A minibinder against guanylate kinase

A tryptophan, sitting in a loop between arginines, is the most distinctive residue of this site on guanylate kinase from Trichodesmium erythraeum. Our binder is a helical protein of 70 residues. All the structures here are models, so every effect on binding is a prediction.

The target: MQTGKLIVLTGPSGVGKGTLLSCLLHRHPGLAFSVSVTTRSPRPGEVEGKSYFFVDHDQFREMIESEELLEWAEYAGNFYGTPRVPVIENIEQGRSMILEIELQGARQIQRTFPDALRIFILPPSMAELEERLWGRGQDSEEAITKRLQRATEELEAATEFDIQLVNDSIEDTLQNLDKILFHFRE

The starting binder: MDIFERILEKLGSFIRKRIPEPSPAYQYIKKKIFDKDDISLSEILDFARNFLDPEELKVIEEGVEEYKSQ

Folding the sequences together gives this model.
Amino acid sequence: MQTGKLIVLTGPSGVGKGTLLSCLLHRHPGLAFSVSVTTRSPRPGEVEGKSYFFVDHDQFREMIESEELLEWAEYAGNFYGTPRVPVIENIEQGRSMILEIELQGARQIQRTFPDALRIFILPPSMAELEERLWGRGQDSEEAITKRLQRATEELEAATEFDIQLVNDSIEDTLQNLDKILFHFRE
Amino acid sequence: MDIFERILEKLGSFIRKRIPEPSPAYQYIKKKIFDKDDISLSEILDFARNFLDPEELKVIEEGVEEYKSQ
Repeated sequence: MQTGKLIVLTGPSGVGKGTLLSCLLHRHPGLAFSVSVTTRSPRPGEVEGKSYFFVDHDQFREMIESEELLEWAEYAGNFYGTPRVPVIENIEQGRSMILEIELQGARQIQRTFPDALRIFILPPSMAELEERLWGRGQDSEEAITKRLQRATEELEAATEFDIQLVNDSIEDTLQNLDKILFHFRE
Repeated sequence: MDIFERILEKLGSFIRKRIPEPSPAYQYIKKKIFDKDDISLSEILDFARNFLDPEELKVIEEGVEEYKSQ
């Protein structure tokens, strides 16, 4: 029986990674995504084991020390990570898994799961990325400038990845992703 | 509830009608919409264009235009 593939999507904020992953999961019911571990408290409507695996900070630290996470990062005072065992189980059962992770996590996966296919999603231009970073239109120019600077720095890391894809038309990008993933679906 | 939050609530409601709640796609989208984790107007429109029928899409587009005009 053929094993599945771990696929990692990375790219700067605003490039459309979330929409791409959502569309892929909808088009391919056989793809799995990883339920993250977090130290954040559950919100109304969230379900343990479906939304996240909710743990406290001591438990999370223990998971790091025991190498139970493929990658982890801190965001807004809380930790988030990808649990190793569910990923391995899906892959060994022949189910491919796709992750949306930020650059620092993708660098960790290079060490912790070197067989992963790491894909960097690029904007069609910096001008189009800047427009998308405008967000809700309520942010200061200083905040937008800082986001654009961070995105520029992240784009310099694109060559660390196995594949670079420009996300101009979502449909074209999805067709390219389907072609890239084609081998494991035959 | 402000206009932006109303747009997100409508988008989530429309998506629930089209994508079964137990599916991995729904669970991932729920995380992105309900977490409101830096979702932008352009991403809202991207979700709407890819998942909603034309009538529902128009509702979201009108909401976005209303938000921009305030």

At the start, the binder's second and third helices meet the target helix running through Gly18, Ser22 and His26, and the third also reaches the loop around the target's Trp134. Each variant is made from the best design so far, which we call the parent.

1. If you make p.Asn50Tyr and p.Tyr67Trp in this binder, predicted binding goes down. Position 50, in the third helix, keeps the target's Cys23 and adds Leu174. Position 67, in the fourth, keeps the target's Arg136 and adds Gly137. The larger side chains touch more, so the contacts don't explain the loss. We keep the parent.

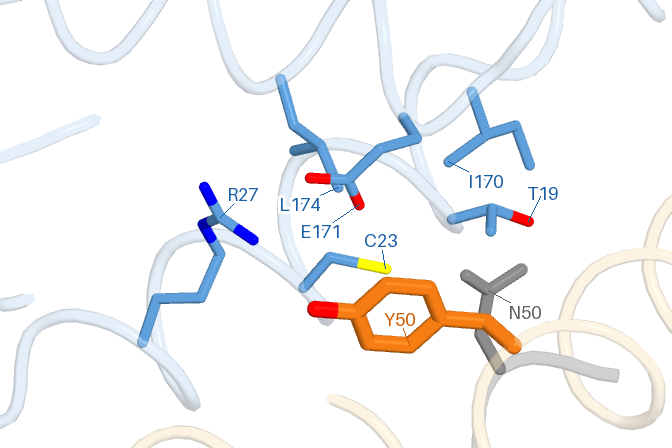
Here is p.Asn50Tyr near the target's Cys23 and Leu174, with the old side chain gray, the new one orange and target residues blue. Here and below, any dashes link polar atoms that lie close in one sampled model; the text counts only contacts that most of the models share.

2. What p.Ala25Asn and p.Asp46Gln do to predicted binding is weaken it sharply. In the parent, Ala25 of the second helix rests against the target's Leu25 and His26, while Asp46 of the third touches Thr19 and forms a salt bridge with Arg132. The variant has no reliable placement on the target. Added bulk or lost charge could be responsible, and we drop both edits.

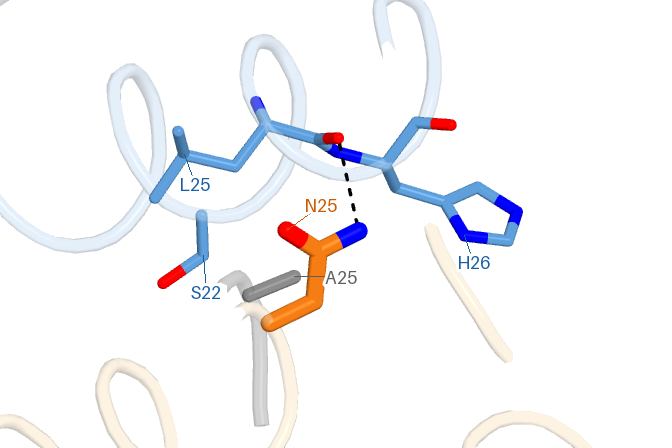
The edit p.Ala25Asn is shown beside the target's Ser22, Leu25 and His26.

3. If p.Asp46Leu were made alone, binding would probably be badly compromised. Again the model cannot settle on a binding arrangement. Leucine, like glutamine, has no charge to offer the target's Arg132, which suggests that the salt bridge helps anchor the third helix. Asp46 stays.

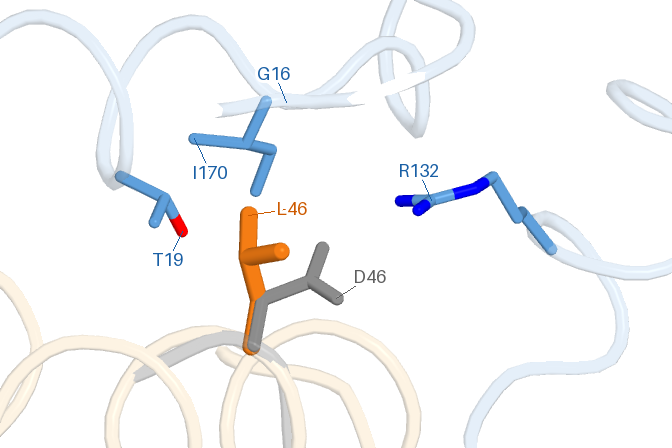
The p.Asp46Leu variant is laid onto the earlier design's pose, near the target's Thr19 and Arg132.

4. The variant with p.Pro24Asn and p.Phe34Tyr, built from the parent, is predicted to be the stronger binder. Both positions lie in the second helix. Asn24 keeps proline's contact with the target's Phe33 and adds a hydrogen bond to the backbone of Leu31, which proline cannot donate. Position 34 has no consistent partner before or after. The new bond is a plausible cause, but neighboring contacts shift too, and neither edit is tested alone. Both go forward.

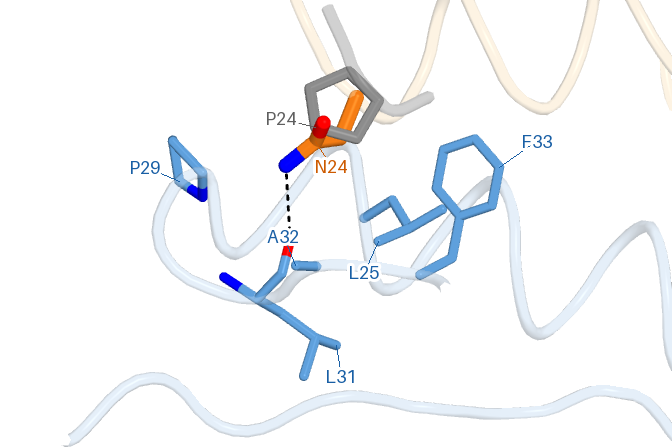
The edit p.Pro24Asn appears with the target's Leu25, Leu31 and Phe33.

5. Make p.Lys32Asn and p.Leu41His, and expected binding goes down. Lys32, in the second helix, forms a salt bridge with the target's Glu100, whereas the shorter, neutral asparagine only grazes it. In the third helix, His41 keeps leucine's contact with the target's Gly135, loses Arg136 and makes a backbone hydrogen bond with Trp134. The missing charge pair may outweigh that gain, though the edits cannot be separated. The parent stands.

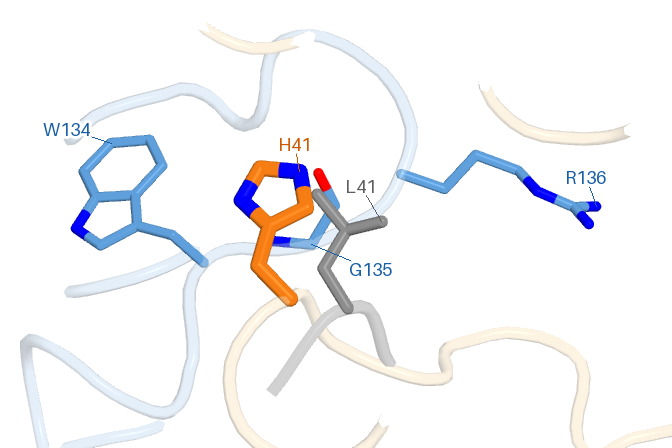
This view shows p.Leu41His at the target's Trp134, Gly135 and Arg136.

6. What p.Tyr28Leu and p.Phe51Met do to modeled binding is weaken it greatly. The parent's Tyr28, in the second helix, lies across the target's Gly18, Leu21, Ser22, Leu25 and Phe33 and hydrogen-bonds to Glu100. Its Phe51, in the third, covers Ser22, Cys23 and His26. With both rings gone, no dependable complex emerges, perhaps because aliphatic chains cover this surface poorly. We keep neither edit.

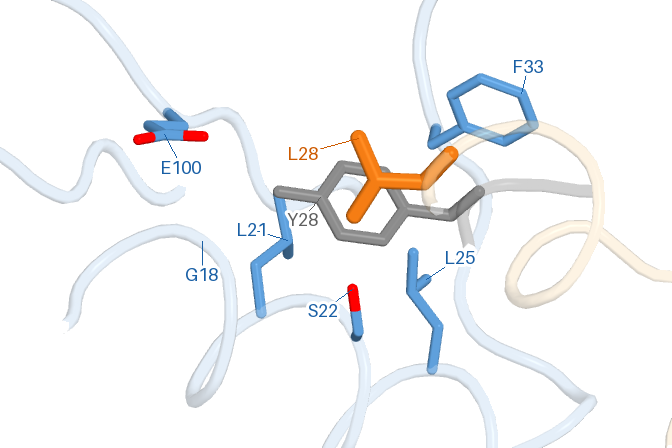
The edit p.Tyr28Leu is drawn among the target's Leu21, Leu25, Phe33 and Glu100.

7. If p.Tyr28Phe and p.Asp38Arg were made, binding would probably improve. Phe28 keeps all of tyrosine's packing and gives up the hydrogen bond to the target's Glu100, so the hydroxyl appears dispensable. In the loop after the second helix, Asp38 only brushes the target's Arg136, while the longer Arg38 reaches Tyr75. Either edit could supply the gain, and this becomes the parent.

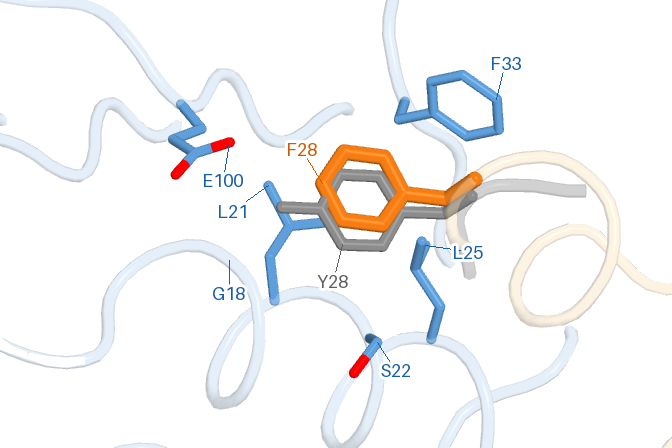
Here p.Tyr28Phe faces the target's Leu21, Leu25, Phe33 and Glu100.

8. The variant carrying p.Phe28Ile and p.Ile29Leu is predicted to be much the weaker binder. It replaces both the ring at 28 and the neighboring side chain that touches the target's Ser22, and the model finds no convincing fit. Leucine and isoleucine at 28 now both accompany large losses, which points to a need for an aromatic ring, although each comes with a second edit. The parent remains.

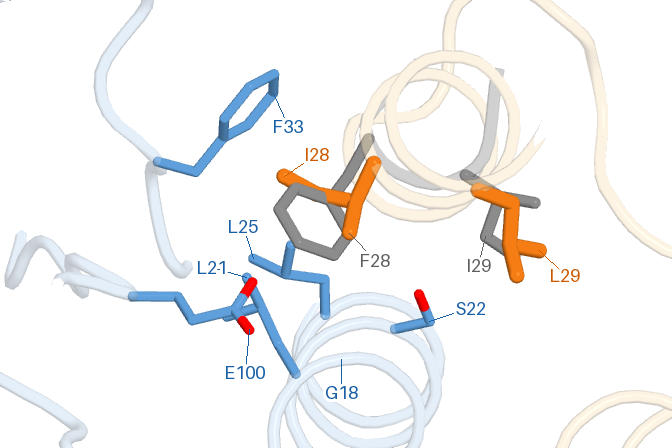
The edits p.Phe28Ile and p.Ile29Leu are shown near the target's Ser22, Leu25 and Phe33.

9. If you make p.Lys31Glu and p.Gln70His, predicted binding falls steeply. Lys31, in the second helix, leans on the target's Tyr52. Glutamate touches Ser51 instead and brings a negative charge close to the target's Glu46, while the binder's Asp35 loses its bonds to Arg40 and Tyr52. The terminal position 70 has little contact either way, so repulsion at 31 is the likelier cause. We drop both.

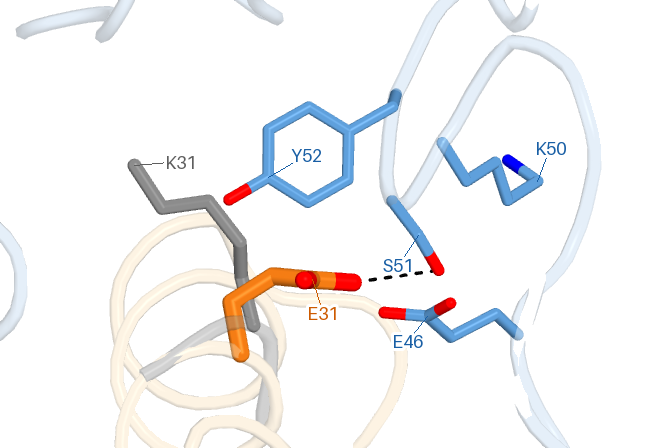
The edit p.Lys31Glu appears beside the target's Glu46, Ser51 and Tyr52.

10. What p.Ala25Val does to predicted binding is weaken it severely. Valine still touches the target's Leu25 and His26 and adds Ser22, so no contact is lost here. One inference is that the helices approach too closely for a larger side chain, which would also fit the asparagine result. Ala25 stays.

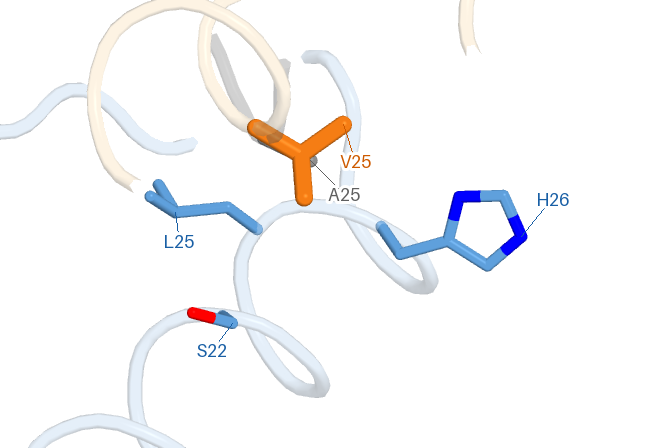
This view places p.Ala25Val against the target's Ser22, Leu25 and His26.

11. If p.Ser40Leu were made, binding would probably be improved. Serine, in the loop just before the third helix, hardly reaches the target's Arg136. Leucine settles against the target's Leu133, and no other contact change is apparent. Burying these hydrophobic side chains together is the likely benefit, and Leu40 goes forward.

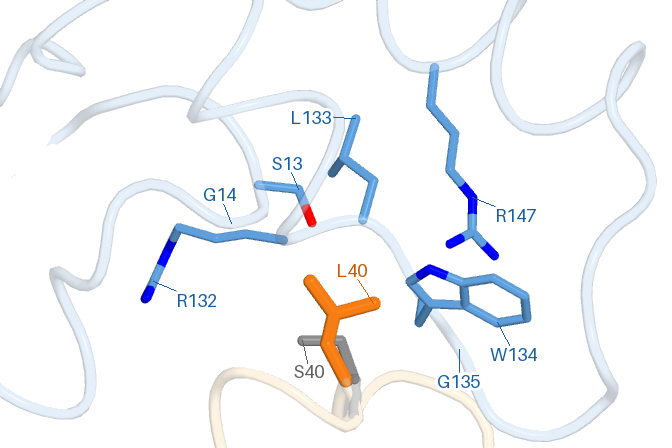
The edit p.Ser40Leu is drawn with the target's Leu133, Trp134 and Gly135.

12. Built from that parent, the p.Asp35Tyr variant is expected to be the weaker binder. Asp35, just past the second helix, forms salt bridges with the target's Arg40 and Arg43 and a hydrogen bond with Tyr52. Tyrosine trades these for a backbone hydrogen bond to Arg43 and contact with Glu46. The arginines seem to favor an acid here, even with the target's Glu46 nearby. We keep Asp35.

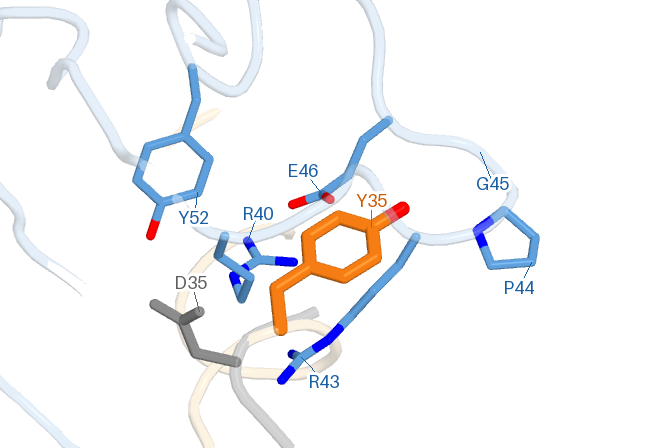
Here p.Asp35Tyr sits among the target's Arg40, Arg43, Glu46 and Tyr52.

13. If you make p.Lys36Val, predicted binding stays about where it is. This loop lysine only skims the target's Arg43 and Arg136, and valine rests against Arg43. The position seems to contribute little with either side chain, and the parent is unchanged.

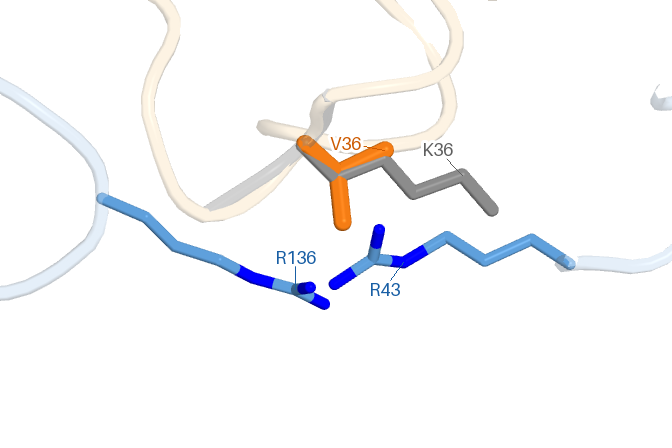
The edit p.Lys36Val is shown with the target's Arg43 and Arg136.

14. What p.Ala25Pro does to modeled binding is weaken it greatly. The binder shifts, and position 25 leaves the target's Leu25 and His26, keeping only a glancing contact with Ser22. Proline's rigid ring may be another shape this close approach cannot accommodate. We retain alanine.

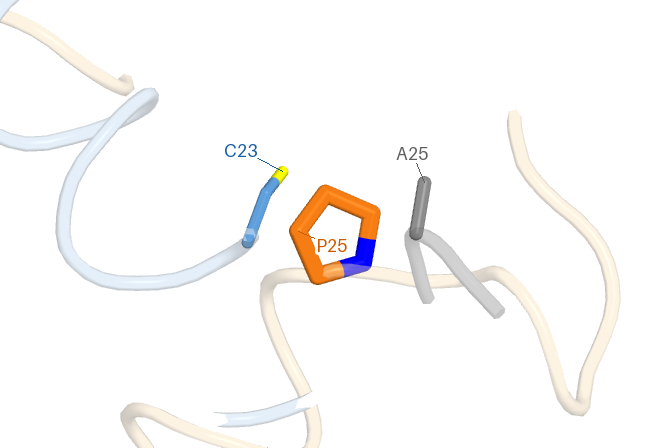
For p.Ala25Pro, the old binder is laid onto the new pose, with the target's Cys23 drawn.

15. If p.Ala25Val and p.Lys68Arg were made together, binding would probably be badly compromised. Val25 keeps the target's Leu25 and His26, and position 68, in the fourth helix, has no lasting partner either way. Elsewhere, the binder's Asp2 and Glu5 lose salt bridges to Arg136, and Asp35 loses its bridge to Arg40. Valine alone gives a large predicted loss, so it probably accounts for this one. Neither edit is kept.

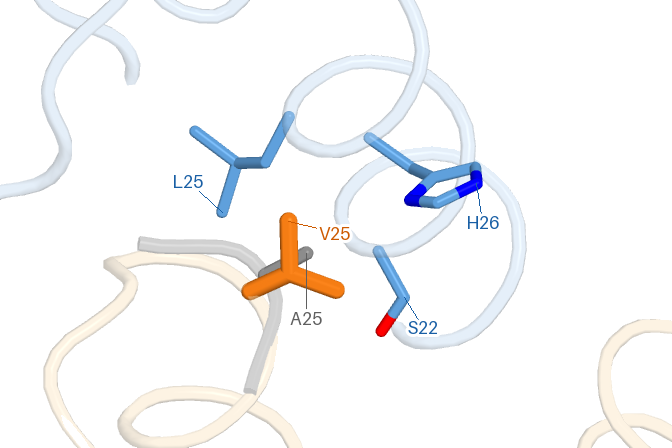
The edit p.Ala25Val appears beside the target's Ser22, Leu25 and His26.

16. The variant with p.Arg38Ile and p.Tyr67Gln is predicted to be far weaker than the parent. There, Arg38 lies against the target's Tyr75 and pairs with Glu102, while Tyr67 hydrogen-bonds to the backbone of Gly137. Neither replacement holds on to the target, and the binder's Asp37 loses its salt bridge with Arg43. Shorter side chains may simply not reach, though we cannot apportion the loss. The parent stands.

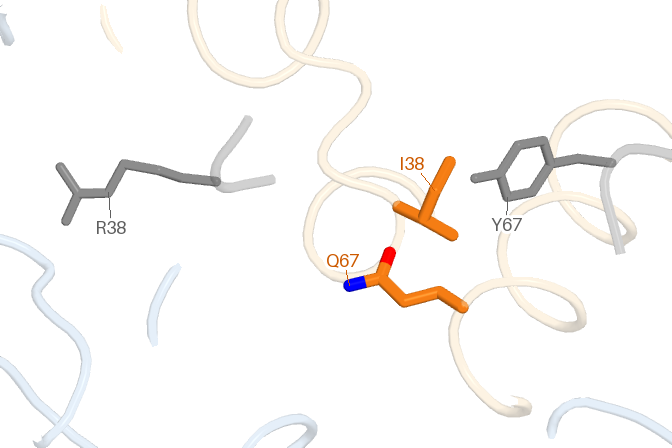
For p.Arg38Ile and p.Tyr67Gln, the old binder is laid onto the new pose, with no target residue close enough to draw.

The best design is therefore variant 11, carrying p.Pro24Asn, p.Tyr28Phe, p.Phe34Tyr, p.Asp38Arg and p.Ser40Leu. Its interface is modeled with confidence, and its predicted binding is far better than at the start.

Its sequence: MDIFERILEKLGSFIRKRIPEPSNAYQFIKKKIYDKDRILLSEILDFARNFLDPEELKVIEEGVEEYKSQ

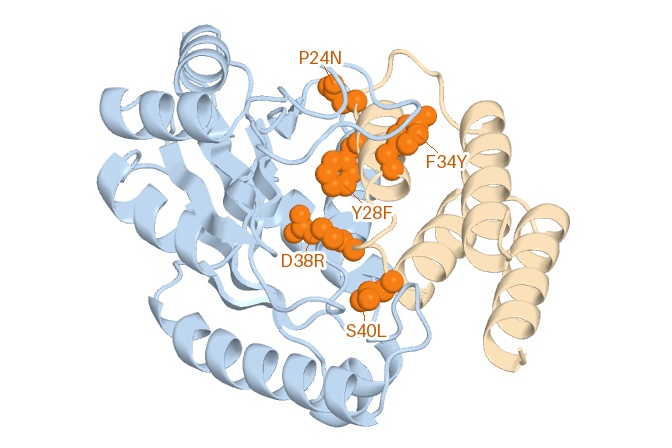
The final complex shows the target in pale blue and the binder in pale orange, with side chains that differ from the start as orange spheres.

So what does this target want? Along its helix from Gly18 to His26, the predictions favor alanine at binder position 25 and an aromatic ring at 28, with Ile29 and Phe51 alongside. They also favor leucine at 40 against the target's Leu133. Asn24, bonded to the target's backbone, and Tyr34, which meets Gly45 and Glu46 in the final model, are favored only as a pair.

Around that core, the predictions favor matched charges: binder Asp46 for the target's Arg132, and Asp35 for Arg40 and Arg43. Less certainly, since they change only alongside other positions, they favor Lys32 for Glu100 and Arg38 for Glu102. They argue against enlarging position 25, removing the ring at 28, neutralizing 35 or 46, or putting an acid at 31 near the target's Glu46.